Designing a minibinder against a Corynebacterium peptidase S1 domain protein

A phenylalanine on one of the target's strands is the landmark of this site, with a second phenylalanine and a tryptophan close by and basic side chains around them. The target is a peptidase S1 domain-containing protein from Corynebacterium, and the binder is a helical minibinder of 76 residues. All structures and effects described here come from computer prediction, and none has been confirmed by experiment.

Target sequence: MLSSLVRVHTPTGYCSGVLIDPYFILTARHFLRHRTAGDMFVFGDHWNRKVSGWIDLATTDISVLRLARPIMEADHPTITPTPLPTAASLPPLTRGTPTISYGMGGGKPQQRPGTIWFKFPQVIGKNYHTRVRHALVIRQPNNPAIPGDSGGPVMVNNQLVGLQSLILDPYGKNLGVATISLINPHLGEIRAAMHRLPPHPGE

Starting binder sequence: DLDKLIFAIYALQALAASSNSGGEPPLAKVLIDIIKEDPSLEELEALLEGVESMPNDDPDTEEAIALLRREIERKR

The predicted pose of the binder on its target:
Amino acid sequence: MLSSLVRVHTPTGYCSGVLIDPYFILTARHFLRHRTAGDMFVFGDHWNRKVSGWIDLATTDISVLRLARPIMEADHPTITPTPLPTAASLPPLTRGTPTISYGMGGGKPQQRPGTIWFKFPQVIGKNYHTRVRHALVIRQPNNPAIPGDSGGPVMVNNQLVGLQSLILDPYGKNLGVATISLINPHLGEIRAAMHRLPPHPGE
Amino acid sequence: DLDKLIFAIYALQALAASSNSGGEPPLAKVLIDIIKEDPSLEELEALLEGVESMPNDDPDTEEAIALLRREIERKR
Repeated sequence: MLSSLVRVHTPTGYCSGVLIDPYFILTARHFLRHRTAGDMFVFGDHWNRKVSGWIDLATTDISVLRLARPIMEADHPTITPTPLPTAASLPPLTRGTPTISYGMGGGKPQQRPGTIWFKFPQVIGKNYHTRVRHALVIRQPNNPAIPGDSGGPVMVNNQLVGLQSLILDPYGKNLGVATISLINPHLGEIRAAMHRLPPHPGE
Repeated sequence: DLDKLIFAIYALQALAASSNSGGEPPLAKVLIDIIKEDPSLEELEALLEGVESMPNDDPDTEEAIALLRREIERKR
């Protein structure tokens, strides 16, 4: 199980996310559009933190959250943030490549194996609130993603490649097909968001 | 079959989204990017059906459709 997997709570429910730095969480933008109604909290293995700020990415289903206080190794030696990918570390994302999705769907940490099917330049959710620019579409025939998994990390060869965004479930029937928000095409925007969110509260 | 139907759902929404987003990304680029992922014959046929149902008069899109038809013939 991935020690950086987190649950992100809003007043309306929860989704998943990933700790990428002692201060920073990536999660699904579409789930957080109601956060102006109340405070957000992040829950990890034996820890929790209030969210002190966030920035939504402009064109894809990713938000960068800043924790009010960091998750430091001295205090949490079993927690390892999952680093952002680099161009040198990025695995090939070709059809058939194995994936592992991690999420809190169903209330407990889950691993959901899958395979890459195809990439699309853009996917838009049925209600037009969710946009994924640079999407990866994967199959998960045996243990598909469910609600609550949104924002959870997707790994290829032990590298973070994207976040769970959408499931294909016409009329409530889960077809075992998920849309993943790729991270690498948006690294510049993610790093800029991390710089604009102060590392200390109250500046 | 089911795989063809699923792919067609994604293809149609991508084509429609390009049209509804002021041509961003351009329809020709959407087609080329999908073709580069080496879809199956059934997937390419679904893509062709989707794009042929849309009005277009753009030379770049016409060239992308010609490439799509060539890929279909190559896989038959």

The landmark is target F120, and its aromatic neighbours are W117 and F118. The binder's first helix lays I6, F7 and Y10 across this patch, while its second presents V30, I34 and E37 to the target stretch from K119 to P121. Binder D3 and E43 form salt bridges with target R139 and R95, respectively. Each mutant is made from the best design so far, the incumbent, and is compared with it.

1. V30I is predicted to impair binding severely. Binder V30, in the second helix, rests against target P121. Isoleucine keeps the branched, nonpolar character and adds just one carbon, yet the mutant has no reliably modelled position on the target. The fit against the proline ring may leave little spare room. The starting design remains the incumbent.

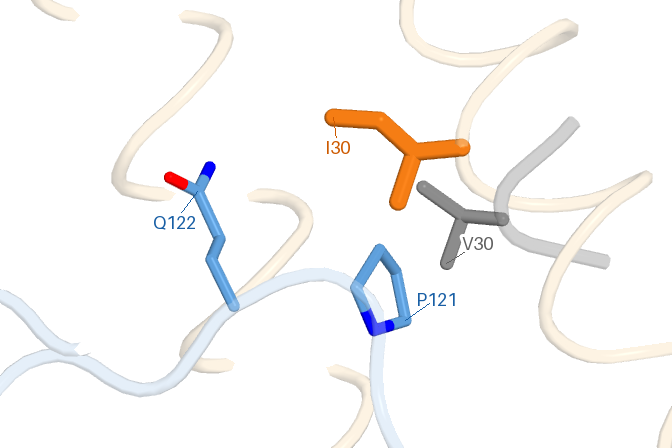
V30I is shown near target P121 and Q122, with the old side chain in gray, the new one in orange and target residues in blue. Here and below, any dashes link polar atoms that lie close in one sampled model; only those that persist from model to model count as bonds in the text.

2. If P39F were made, binding would be expected to suffer badly. Binder P39 lies in the loop after the second helix and only grazes target R95. Phenylalanine adds bulk and removes proline's restraint on the backbone. Either could be at fault, but the modelled complex is too uncertain to tell. P39 stays.

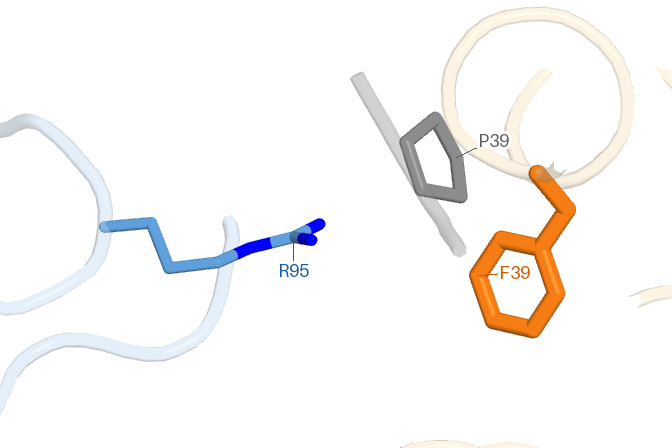
P39F is shown beside target R95.

3. F7V/E24Q/E37D leaves the binder, by prediction, much weaker. In the incumbent, F7 lies against target F118 and F120, the loop residue E24 brushes R133, and E37 leans on K119. The replacements remove an aromatic ring, neutralize a charge and shorten an acidic side chain. No dependable complex emerges, and the blame cannot be divided among them. All three are dropped.

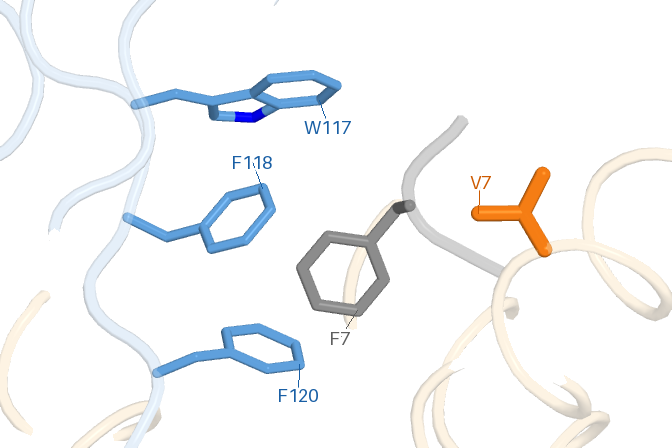
F7V is shown with target W117, F118 and F120, with the mutant laid onto the earlier design's pose.

4. D3L is expected to do serious harm to binding. Near the start of the first helix, binder D3 sits against target W117 and pairs with R139. Leucine might suit the tryptophan but cannot form a salt bridge, and the mutant's placement becomes uncertain. This suggests that the charge pairing matters, so D3 is kept.

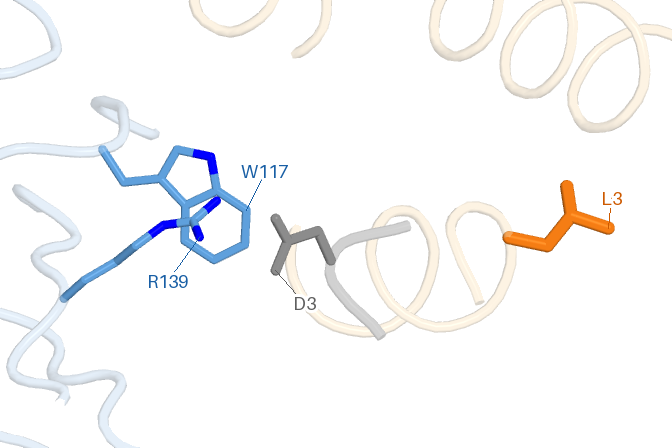
D3L is shown with target W117 and R139, with the mutant superimposed on the earlier design's pose.

5. With E43D, predicted binding would be compromised. Binder E43, in the third helix, forms a salt bridge with target R95 and a hydrogen bond to W117. Aspartate has the same charge but is one methylene shorter and less favourable in a helix. It may fail to reach these partners, though the mutant is not placed firmly enough to check. The incumbent stands.

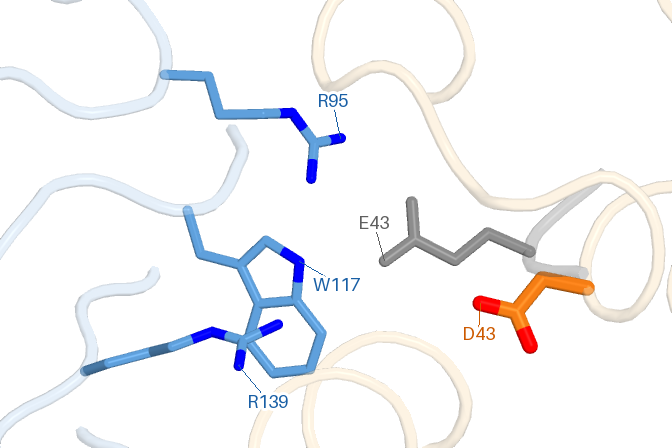
E43D is shown with target R95, W117 and R139, with the mutant laid onto the earlier design's pose.

6. F7L leaves a binder that is predicted to be weaker. Leucine keeps position 7 hydrophobic but lacks the flat ring that meets target F118 and F120, and the complex is no longer modelled with confidence. Together with the mutant carrying F7V, this hints that a smaller aliphatic group is a poor substitute here. F7 is retained.

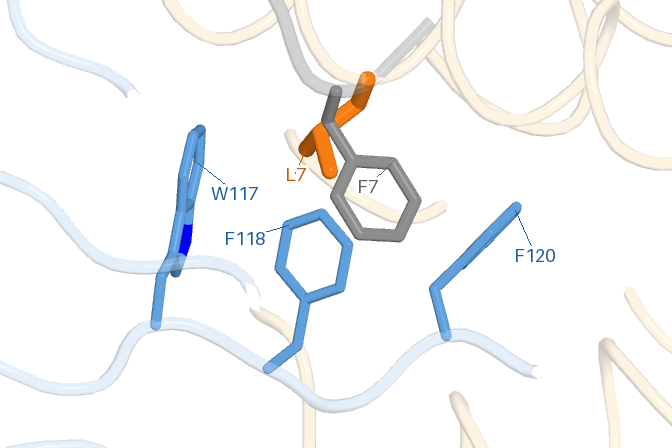
F7L is shown against target W117, F118 and F120.

7. E37P is predicted to weaken binding greatly. Binder E37 lies at the end of the second helix, against target K119. Proline removes the long polar side chain and also the backbone NH that helps close a helical turn, so both the contact and the local shape may suffer. The mutant finds no trustworthy binding position and is discarded.

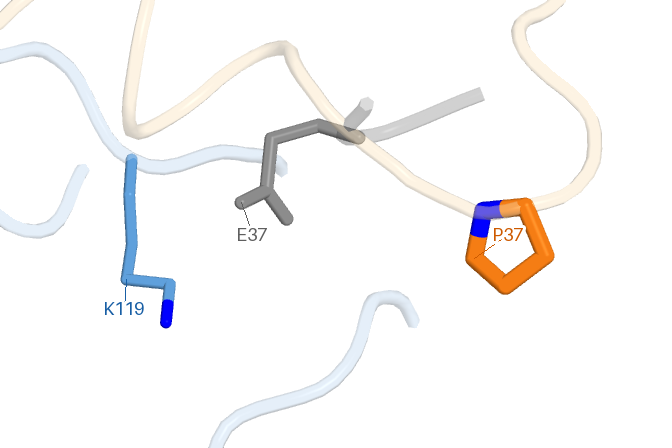
E37P is shown beside target K119, with the mutant superimposed on the earlier design's pose.

8. If D3E/K29P/E37T were made, binding would be expected to fall sharply. D3E lengthens the acid that pairs with target R139, and E37T puts a short, branched residue next to K119. Binder K29 has no lasting contact with the target, but a proline there could distort the second helix. With no reliable structure and several suspects, this mutant says little about any single replacement. None is kept.

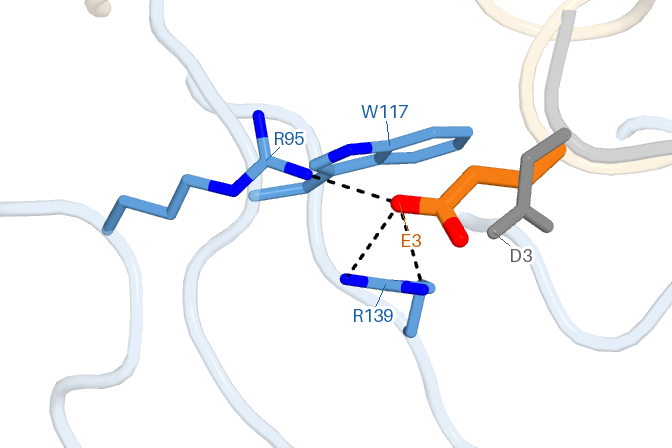
D3E is shown with target R95, W117 and R139.

9. I6Y/I34Y/D38E leaves the binder far weaker in the prediction. Binder I6 nestles among target W117, L168, L175 and V177, I34 lies on F120, and the loop residue D38 just reaches R95. Two large tyrosines in place of compact isoleucines could crowd the interface, though the longer acid may also contribute. How the mutant would sit is unresolved, and the starting design is still the incumbent.

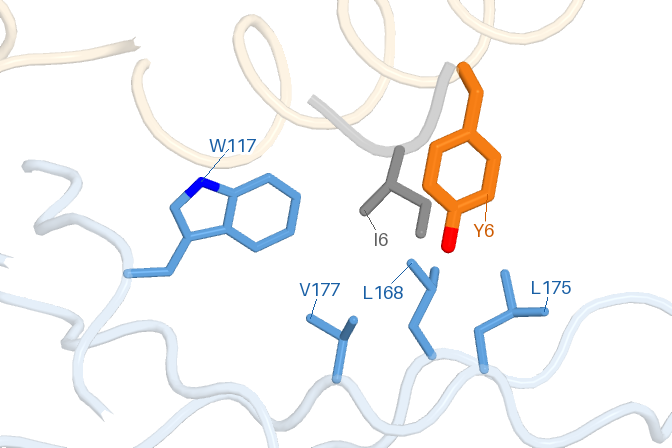
I6Y is shown among target W117, L168, L175 and V177, with the mutant laid onto the earlier design's pose.

10. E37Q is predicted to improve binding. Where glutamate only leaned on target K119, glutamine packs against F118 and hydrogen-bonds to the K119 backbone. It has the same reach, but its neutral amide can donate hydrogen bonds and is easier to bury beside a ring, which plausibly explains the gain. The wider interface shifts too. Binder F7 picks up target W117, A14 picks up P121 and P39 picks up F118, while I6 lets go of L175 and V177, and Y10 of F118. This mutant becomes the incumbent.

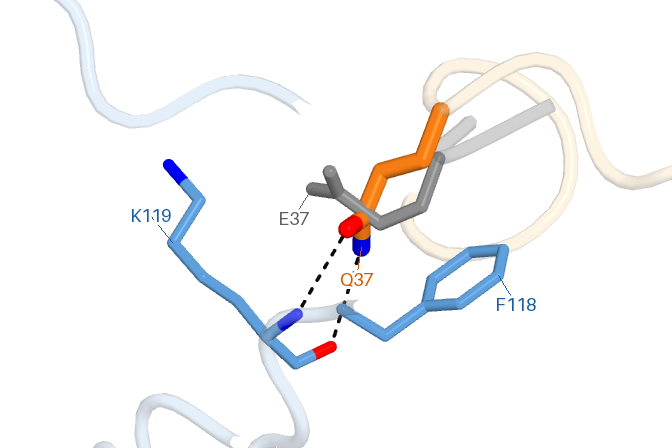
E37Q is shown with target F118 and K119.

11. Were P39Y made, predicted binding would be severely compromised. In the new incumbent, binder P39 rests on target F118. With tyrosine there, the complex cannot be placed reliably, just as with phenylalanine earlier. Two aromatic replacements faring alike suggest that this loop needs proline's small size, its rigidity or both. The E37Q design stays in place.

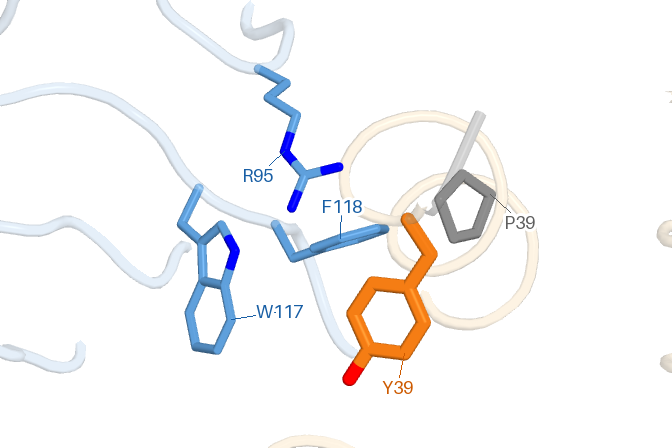
P39Y is shown with target R95, W117 and F118, with the mutant superimposed on the earlier design's pose.

12. Y10F leaves a much weaker binder, as modelled. In the incumbent, Y10 of the first helix packs against target W117, F120, V123, V137 and V177. Phenylalanine, which lacks only the hydroxyl, keeps F120 and the valines but trades W117 for F118. Elsewhere, binder Q13 loses its packing on V123, and E43 loses its hydrogen bond to W117. A slight reseating of the binder may be responsible, although these changes do not fully explain so large a drop. The mutant is set aside.

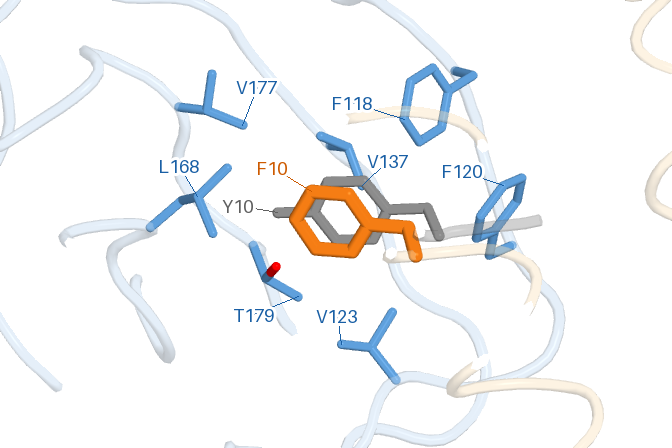
Y10F is shown among target F118, F120, V123, V137, L168, V177 and T179.

13. Y10F/E43H/G50A is expected to strengthen binding. This time F10 keeps the same packing partners as the tyrosine, including target W117. H43 gives up the glutamate's salt bridge to R95 and hydrogen bond to W117, and packs on F118 instead. Target R95 now forms hydrogen bonds with the backbone of binder Q37 and D38. A50 makes no steady contact with the target, but alanine favours a helix more than glycine does and may firm up the third helix. Since Y10F alone does poorly, its effect evidently depends on E43H, G50A or both, and neither of those is tested singly. All three replacements pass into the new incumbent.

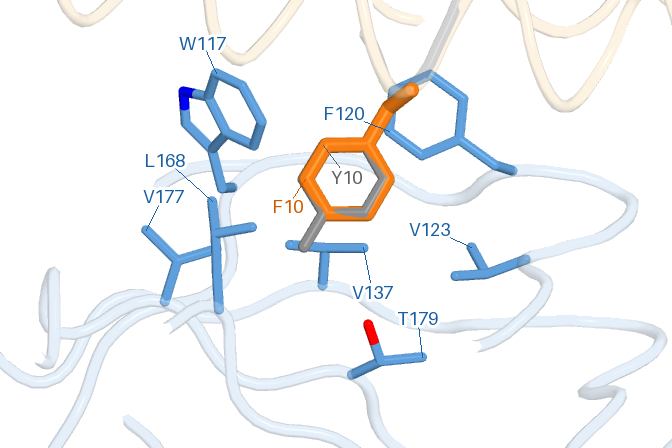
Y10F is shown among target W117, F120, V123, V137, L168, V177 and T179.

14. If L31V were made, predicted binding would be greatly reduced. Binder L31, in the second helix, makes no sustained contact with the target, so lost contacts cannot explain why the mutant's placement turns uncertain. Valine is smaller and less suited to a helix, and may unsettle the support for neighbouring V30 and I34. L31 stays.

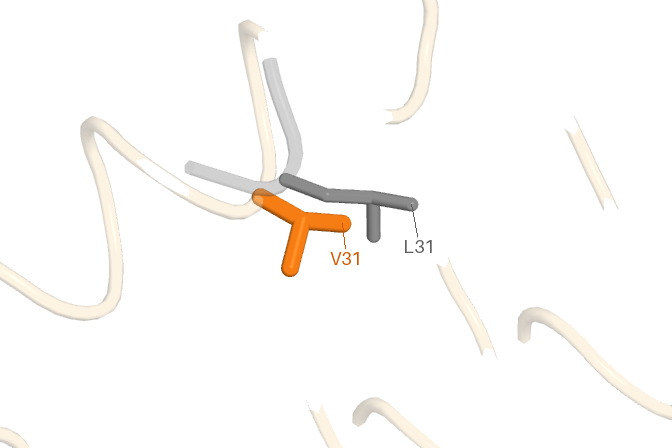
L31V is shown with the mutant laid onto the earlier design's pose and no target residue near enough to draw.

15. D33E leaves the binder with far weaker predicted binding. D33 also lies in the second helix without a steady partner on the target, and glutamate merely extends it by a methylene. Even so, no convincing complex is obtained. The contacts offer no explanation, and the incumbent is unchanged.

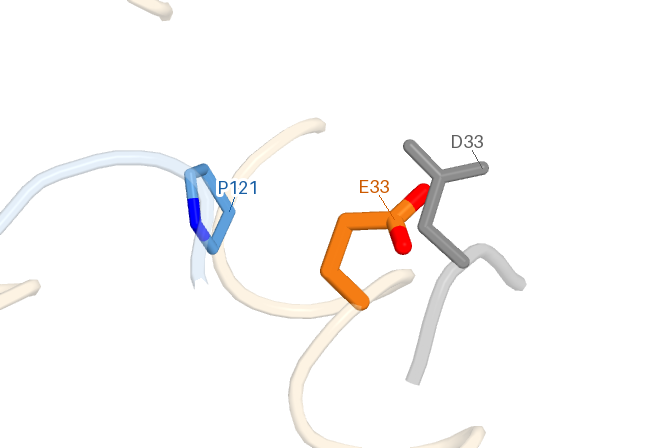
D33E is shown near target P121.

16. P55G is predicted to make little or no difference to binding. Position 55 lies in a binder loop, and neither proline nor glycine holds a contact with the target there. Extra flexibility seems to be tolerated away from the interface, but it brings no advantage, so P55 is kept.

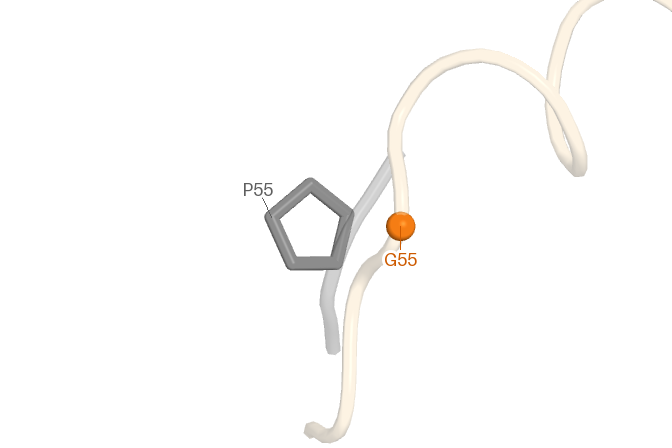
P55G is shown with no target residue close enough to draw.

The best design overall is mutant 13, which carries Y10F/E37Q/E43H/G50A relative to the start. It is predicted to bind far better than the starting design, and its interface is modelled with confidence.

Final binder sequence: DLDKLIFAIFALQALAASSNSGGEPPLAKVLIDIIKQDPSLEHLEALLEAVESMPNDDPDTEEAIALLRREIERKR

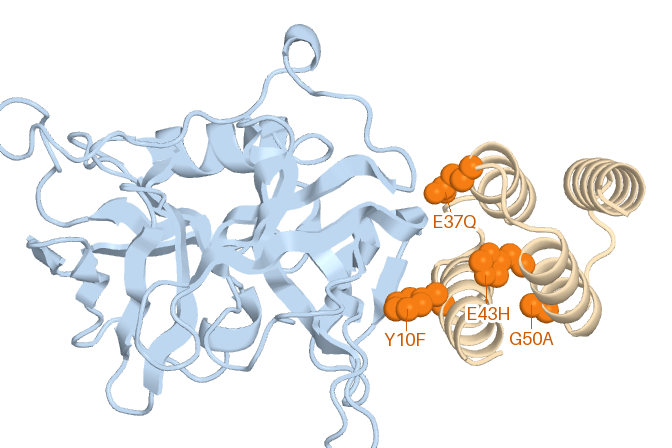
The whole final complex is shown with the target in pale blue, the binder in pale orange and the side chains that differ from the start as orange spheres.

For this target, the predictions favor a close-fitting hydrophobic face over W117, F118 and F120. Aromatic rings at binder positions 7 and 10 form its centre, with the latter also reaching target V123, V137 and V177. Compact aliphatic residues flank them: I6 on target W117 and L168, I34 on F120 and V30 on P121. Target F118 is further covered by binder Q37, P39 and H43. Phenylalanine at position 10 is favored only in the company of H43 and A50.

Around that core, the predictions favor aspartate at binder position 3 for target R139, and glutamines at 13 and 37 to hydrogen-bond with the backbone of I124 and K119. Target R95 can be served by the binder's backbone without a salt bridge. The predictions disfavor losing the ring at position 7, enlarging V30, putting aromatics at 39, shortening the acid at 43 and placing proline at 37. They also counsel caution at binder L31 and D33, where even conservative replacements are costly despite the absence of steady contact with the target.